# Mutations in an antibody Fv against a DUF3791 domain-containing protein

The binder, an antibody Fv, covered a helical surface of a DUF3791 domain-containing protein from Bacteroidales, where basic and acidic side chains lay among aromatic and aliphatic ones.

Target sequence: MDKYQTDTYKKIHFAVMAIEASARKAHLSGKEMHDRLKRQDLIHKRLFRYYEQLHTQSLEWVTDDTIETLHNWEQEEKESKVC

Starting design: VH: QVQLVQSGAEVKKPGSSVKVSCKASGYNFAYIAISWVRQAPGQGLEYLGIIHANKGYINYNEKFKGRVTITADKSTSTAYMELSSLRSEDTAVYYCARAIEGWIFRNWSIDVWGQGTMVTVSS VL: DVVMTQSPLSLPVTLGQPASISCRSSQSLVNEDGDILLYWFQQRPGQSPRRLIYKGSKRSSGVPDRFSGSGSGTDFTLKISRVEAEDVGVYYCMQSIELPLTFGQGTKLEIK

Co-folded model of the target and the binder:
């Protein structure tokens, strides 16, 4: 398996762990958490894009960042649609 | 309802320090950064710094190098800004404002401002 | 630092007429996602600033639809379609593509 395939698998594994931990802390199913993150494009825009910065943090830190970011972006989207 | 309530006006002598508080309510204080901005009488707005308490991120405007200290207390949902070695030029209204992170530690979106704290520095 | 330049600095307007405020940045305010990191604030006399427009063109909750933001790259405009007495105050643009956050000089809107 070449370097790029290995890096992709690491990012996917990291994202799965972050989603599952975030779901548990937020009292959501893994599917519910995944779907909300995907709607905000947070899997790509945060978990994949910032893998190098995030994967060195504790799972607790990443979980809090994930839940926080999801909440903030959902609130911002809701406010923009009230026009 | 999101609110930022600041401490009261202060009159200070040159060379002293001032510490302004900003108590947040109506949202999760740990999730959203607090930025500090000042406005000298009849002048525009000037950024002092920003703190994200939950992530331990702090940035200071280098113009104030070494004179500004920003802290936060998550247990009381309160941010603090301390300005030392005060000069008459530091006379201004000091605002806190919450700032939503767009990227990791970048692209801050200021949305709600505190009522402001007048700091007067005079001999 | 990103320099923000507003024009005009003083804007007398007749009630019911349109107003337009320009803001220019010394570099692009568009990030990698295509978001425009440009904000407009209104400061009424004796009050703290209030956000009107975020990310270039999005109206904040409770802001009347007579306010609109437009522009891209380095040139941005705040428009008020019909000026009302309550619109008196100073208007600031702000960029957040980089720290330190920087503001335009302000545009004082007055009723003739």

Structures and effects on binding alike were computed, so they are presumably reasonable estimates rather than measurements. Binder residues are marked HC (heavy chain) or LC (light chain), and unmarked residues belong to the target. Numbering is sequential along each chain. Each mutant was made from, and compared with, the best design so far.

## LC Glu32→Asp

LC Glu32, in CDR-L1, only grazed target Arg49. With aspartate there, the mutant was predicted to bind about as tightly as the starting design, which was retained. The shorter side chain made no steady contact, but there had apparently been little to lose.

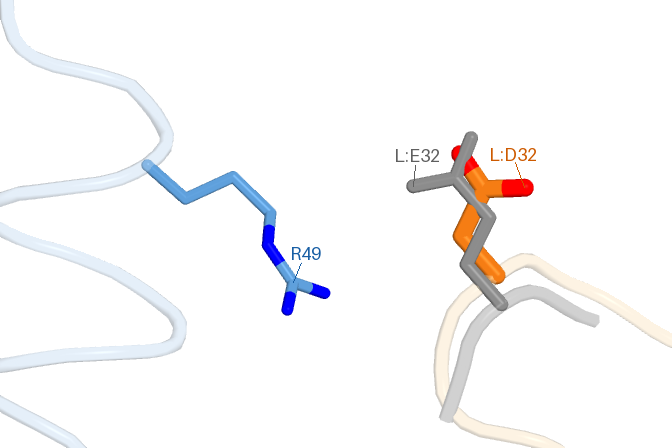
LC Glu32→Asp is shown with the old side chain in gray, the new one in orange and target Arg49 in blue. Dashes in these pictures mark polar contacts in a single prediction; the discussion ignores those that don't recur across predictions.

## HC Gly102→Arg

HC Gly102, in CDR-H3, made marginal contact with Arg46 and Trp73. Predicted affinity improved with arginine, and the mutation was carried forward.

HC Arg102 lay against Trp73, formed a salt bridge with Glu76 and made a backbone hydrogen bond to Arg46. Elsewhere, HC Trp103 met Arg49 and LC Arg51 paired with Glu79. A long, cationic side chain probably suited this site because it could cover an aromatic ring while reaching a carboxylate.

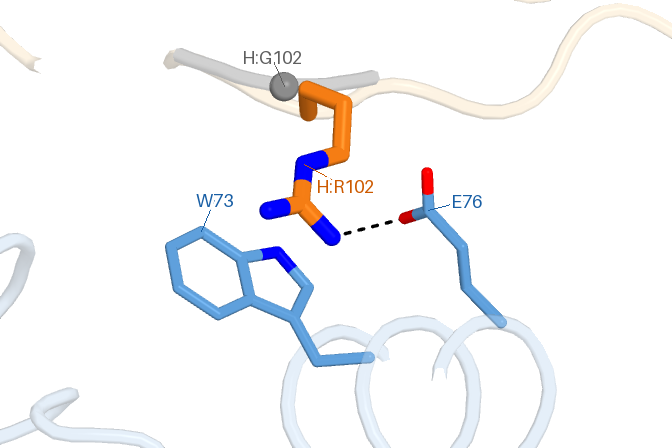
HC Gly102→Arg is shown with target Trp73 and Glu76.

## HC Phe105→Ile

HC Phe105, in CDR-H3, rested against Trp61. In the isoleucine mutant, the modelled hold on the target was weaker, so phenylalanine stayed. HC Ile105 had no steady contact, and HC Trp103 left Arg49 while gaining a hydrogen bond to Tyr50. The shorter, branched side chain presumably could not reach the target's indole as the flat ring had.

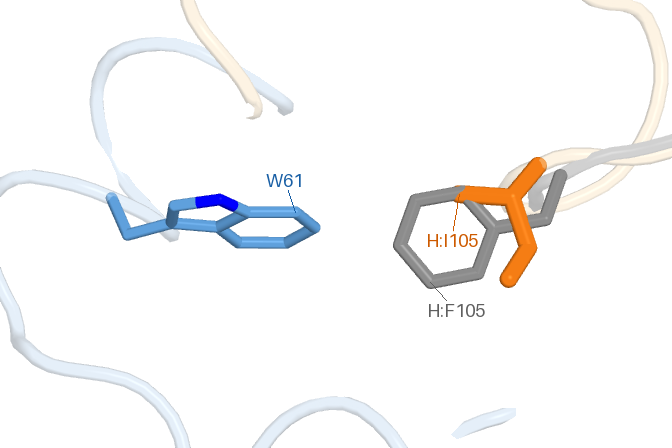
HC Phe105→Ile is shown with target Trp61.

## LC Asp33→Ser

LC Asp33, in CDR-L1, touched Lys45 and formed a salt bridge with Arg49. Serine was predicted to be a setback and was not kept. The mutant could not be placed on the target with confidence, so its contacts were unknown. Loss of a negative charge facing this basic patch was a plausible cause.

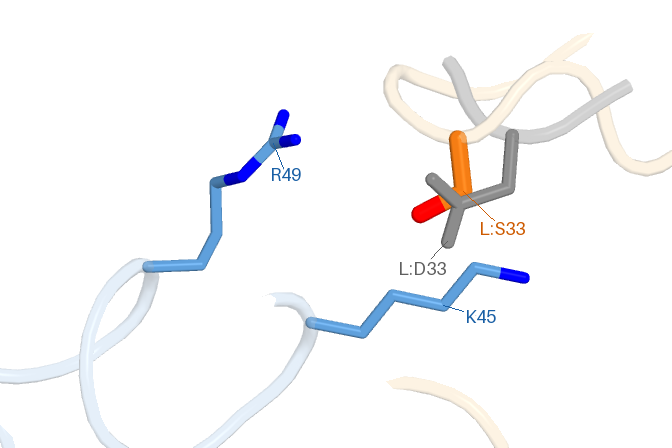
LC Asp33→Ser is shown with target Lys45 and Arg49.

## HC Tyr31→Phe

HC Tyr31, in CDR-H1, lay against Asp64 and Glu68 and was hydrogen-bonded to Asp64. Phenylalanine gave a looser predicted binder than the best design so far and was dropped.

The ring still met Glu68 but no longer Asp64. HC Phe105 also lost Trp61, and LC Arg51 lost its salt bridge with Glu79. The hydroxyl may have steadied the binder's placement in this background.

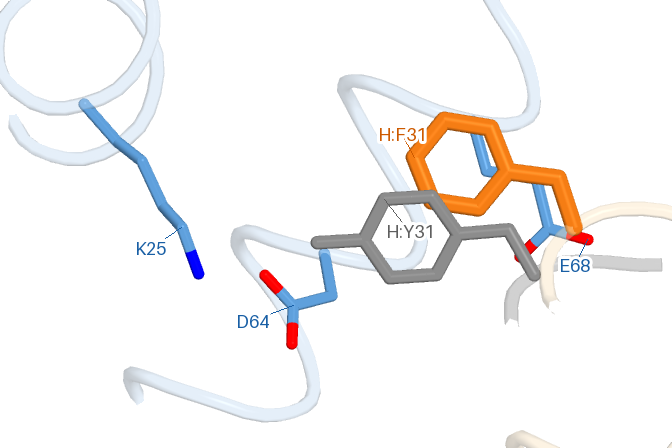
HC Tyr31→Phe is shown with target Lys25, Asp64 and Glu68.

## HC Ile104→Leu

HC Ile104, in CDR-H3, sat among Arg46, Tyr50 and Leu54. Computed affinity improved with leucine, and this mutant became the best design so far.

HC Leu104 kept those neighbours and also reached Gln53 and Trp61. HC Arg102 gained a backbone hydrogen bond to Trp73 and closer packing with Glu76, although HC Trp103 lost Arg49. Since the isomers are similarly hydrophobic, the benefit probably came from shape, with a branch farther from the backbone fitting the patch better.

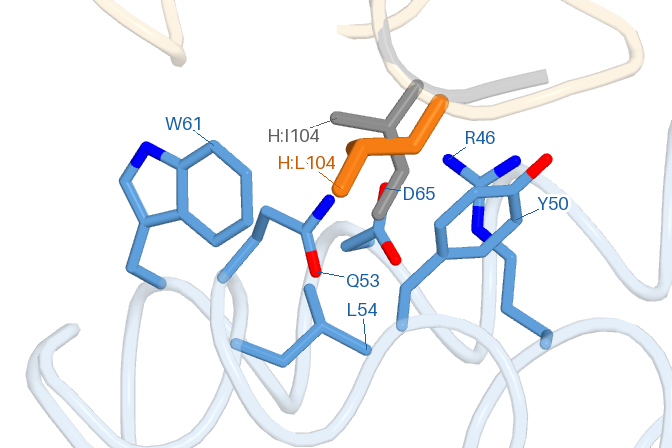
HC Ile104→Leu is shown with target Arg46, Tyr50, Gln53, Leu54, Trp61 and Asp65.

## HC Trp103→Gln

HC Trp103, in CDR-H3, leaned on Tyr50. In the glutamine mutant, the predicted hold on the target was stronger, and the mutation was kept.

HC Gln103 only brushed Arg46, Arg49 and Tyr50, and HC Arg102 lost its backbone hydrogen bond to Arg46, so local contacts did not explain the result. However, LC Glu32 now lay against Arg49 in a salt bridge. Removing the bulky indole may have made room for that pairing.

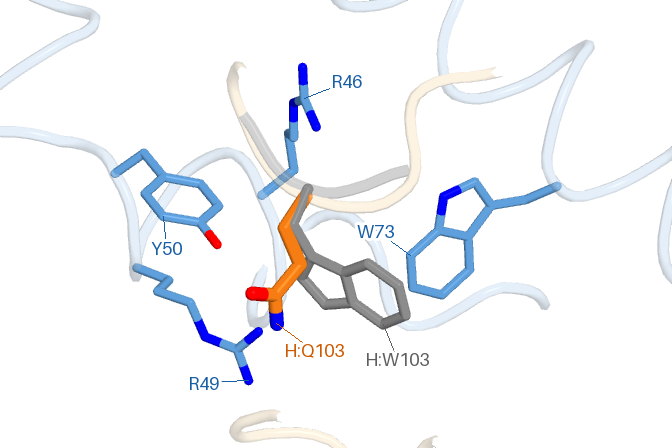
HC Trp103→Gln is shown with target Arg46, Arg49, Tyr50 and Trp73.

## LC Ser61→Thr

LC Ser61, in CDR-L2, made a backbone hydrogen bond to Glu79. Threonine was predicted to make little difference and was not adopted. It preserved that bond and added another to Glu79, perhaps worth little in competition with water.

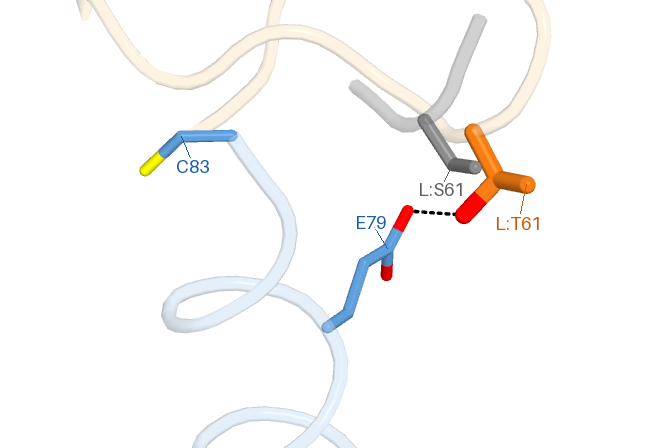
LC Ser61→Thr is shown with target Glu79 and Cys83.

## LC Ser60→Tyr

LC Ser60, in CDR-L2, scarcely reached Glu79. The tyrosine mutant was expected to bind about as tightly as the best design so far, which remained unchanged. The ring likewise only skimmed Glu79, while LC Tyr54 and LC Ser61 lost their contacts with that residue. This suggested that those contacts contributed little.

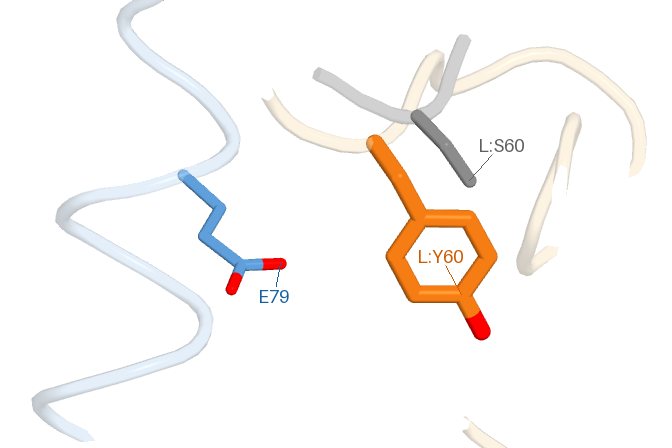
LC Ser60→Tyr is shown with target Glu79.

## LC Ser60→Thr

The same LC Ser60, at the fringe of Glu79, was next replaced by threonine. Predicted affinity was essentially unaltered, and serine stayed. Contact with Glu79 remained marginal, consistent with a peripheral position that tolerated small and large side chains.

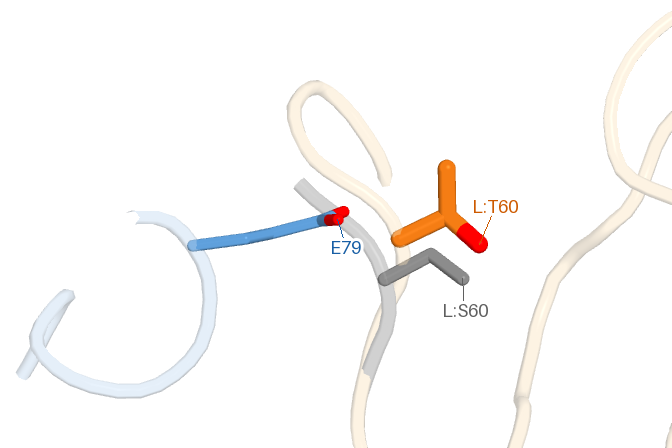
LC Ser60→Thr is shown with target Glu79.

## HC Ala33→Gly

HC Ala33, in CDR-H1, had no persistent contact with the target. In the glycine mutant, the modelled hold was about the same, and alanine was retained. Glycine made no contact either. HC Lys55 lost its packing against Asp65 and HC Arg102 its backbone hydrogen bond to Trp73, apparently at little cost.

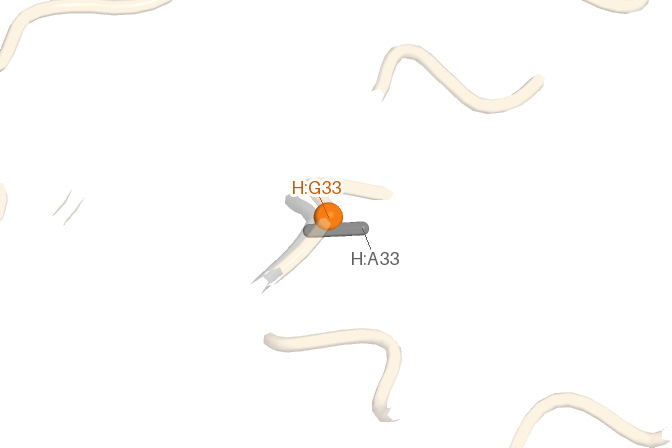
HC Ala33→Gly is shown with no target residue close enough to be drawn.

## LC Glu32→Asp, revisited

LC Glu32 by now rested against Arg49 and formed a salt bridge with it. Shortening it to aspartate was again predicted to be neutral, and glutamate stayed. LC Asp32 hardly reached Arg49, and HC Arg102 lost its backbone hydrogen bond to Trp73. The salt bridge thus seemed dispensable, which cast doubt on it as the explanation for HC Trp103→Gln.

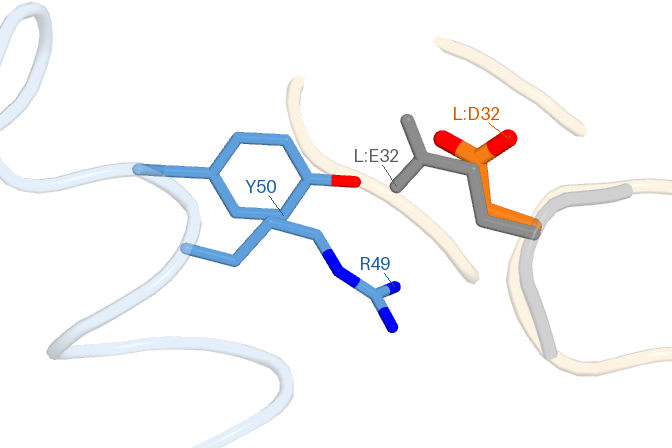
LC Glu32→Asp is shown with target Arg49 and Tyr50.

## HC Tyr31→Lys

At this stage HC Tyr31 touched Ile67 and Glu68, without its earlier hydrogen bond to Asp64. Lysine gave a binder computed to be about as tight as the best design so far and was not kept.

HC Lys31 merely grazed Glu68. HC Asn54 lost a hydrogen bond to Asp64, and LC Tyr54 and LC Ser61 lost Glu79. The tyrosine may have mattered less once its hydroxyl was unpaired, or a positive charge near this acidic stretch may have offset the losses.

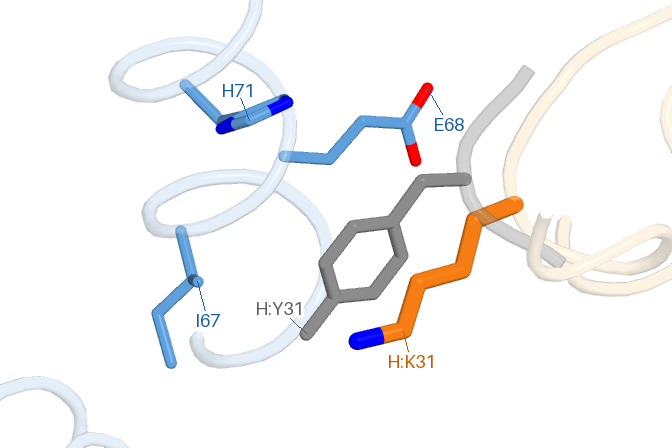
HC Tyr31→Lys is shown with target Ile67, Glu68 and His71.

## HC Ile32→Gly

HC Ile32, in CDR-H1, was in only light contact with Asn72. In the glycine mutant, the predicted hold was stronger, and the mutation was carried forward.

HC Gly32 itself just skirted Glu68, but backbone hydrogen bonds formed between HC Glu101 and Asn72 and between HC Arg102 and Arg46. Removing a bulky side chain may have let CDR-H3 settle closer to the target.

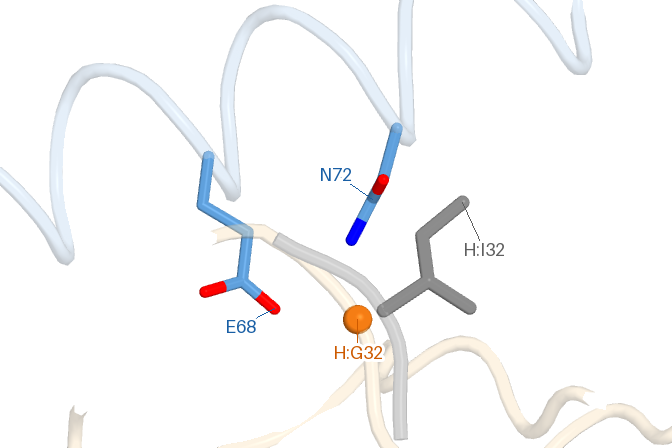
HC Ile32→Gly is shown with target Glu68 and Asn72.

## HC Glu101→Thr

HC Glu101, in CDR-H3, formed a salt bridge with Arg46 and a backbone hydrogen bond to Asn72, but lay near the like charges of Asp65 and Glu68. Threonine was a predicted setback, so glutamate was retained.

HC Thr101 had no steady contact. HC Tyr31 traded Ile67 for His71, HC His52 lost packing with Glu68, and HC Asn54 lost its bond to Asp64. New hydrogen bonds from HC Gln103 to Arg46 and Arg49 did not compensate. The pairing with Arg46 had probably outweighed the nearby repulsion.

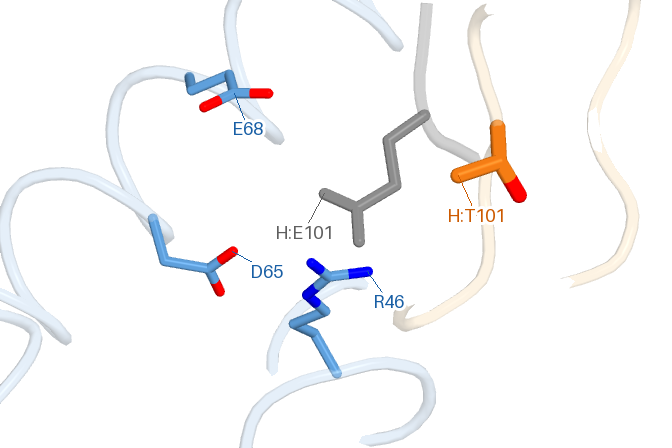
HC Glu101→Thr is shown with target Arg46, Asp65 and Glu68.

## HC Ile32→Gly + Gly102→Arg + Trp103→Gln + Ile104→Leu

The best design overall combined these HC mutations. It was predicted to bind far better than the starting design, and its interface was modelled with confidence.

Final design: VH: QVQLVQSGAEVKKPGSSVKVSCKASGYNFAYGAISWVRQAPGQGLEYLGIIHANKGYINYNEKFKGRVTITADKSTSTAYMELSSLRSEDTAVYYCARAIERQLFRNWSIDVWGQGTMVTVSS VL: DVVMTQSPLSLPVTLGQPASISCRSSQSLVNEDGDILLYWFQQRPGQSPRRLIYKGSKRSSGVPDRFSGSGSGTDFTLKISRVEAEDVGVYYCMQSIELPLTFGQGTKLEIK

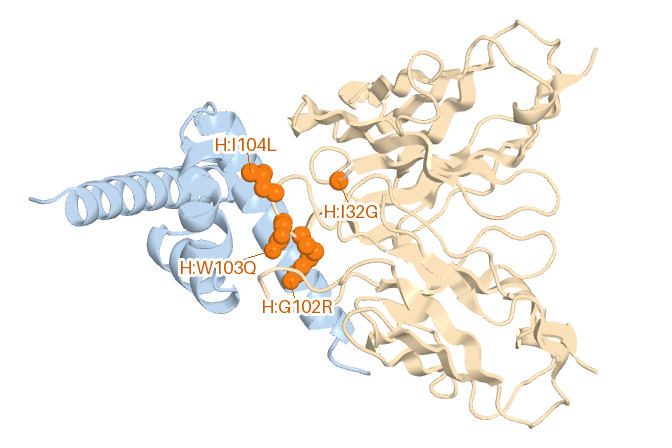
The whole final complex is shown with the target in pale blue, the binder in pale orange and the side chains that differ from the start as orange spheres.

## What the target wants from a binder

The predictions favored an interface centred on CDR-H3: an acid at HC 101 for Arg46, arginine at HC 102 for Trp73 and Glu76, leucine at HC 104 for the patch around Tyr50 and Leu54, and an aromatic ring at HC 105 for Trp61. They also favored aspartate at LC 33, facing Lys45 and Arg49, and less bulk at HC 32 and HC 103, where glycine and glutamine were preferred.

The mutations tried at LC 32, LC 60, LC 61 and HC 33 made little predicted difference. At HC 31, phenylalanine was disfavored while the tyrosine bonded to Asp64, whereas lysine was tolerated in a later background. Otherwise, the predictions argued against removing the acids at HC 101 and LC 33 or exchanging the ring at HC 105 for isoleucine.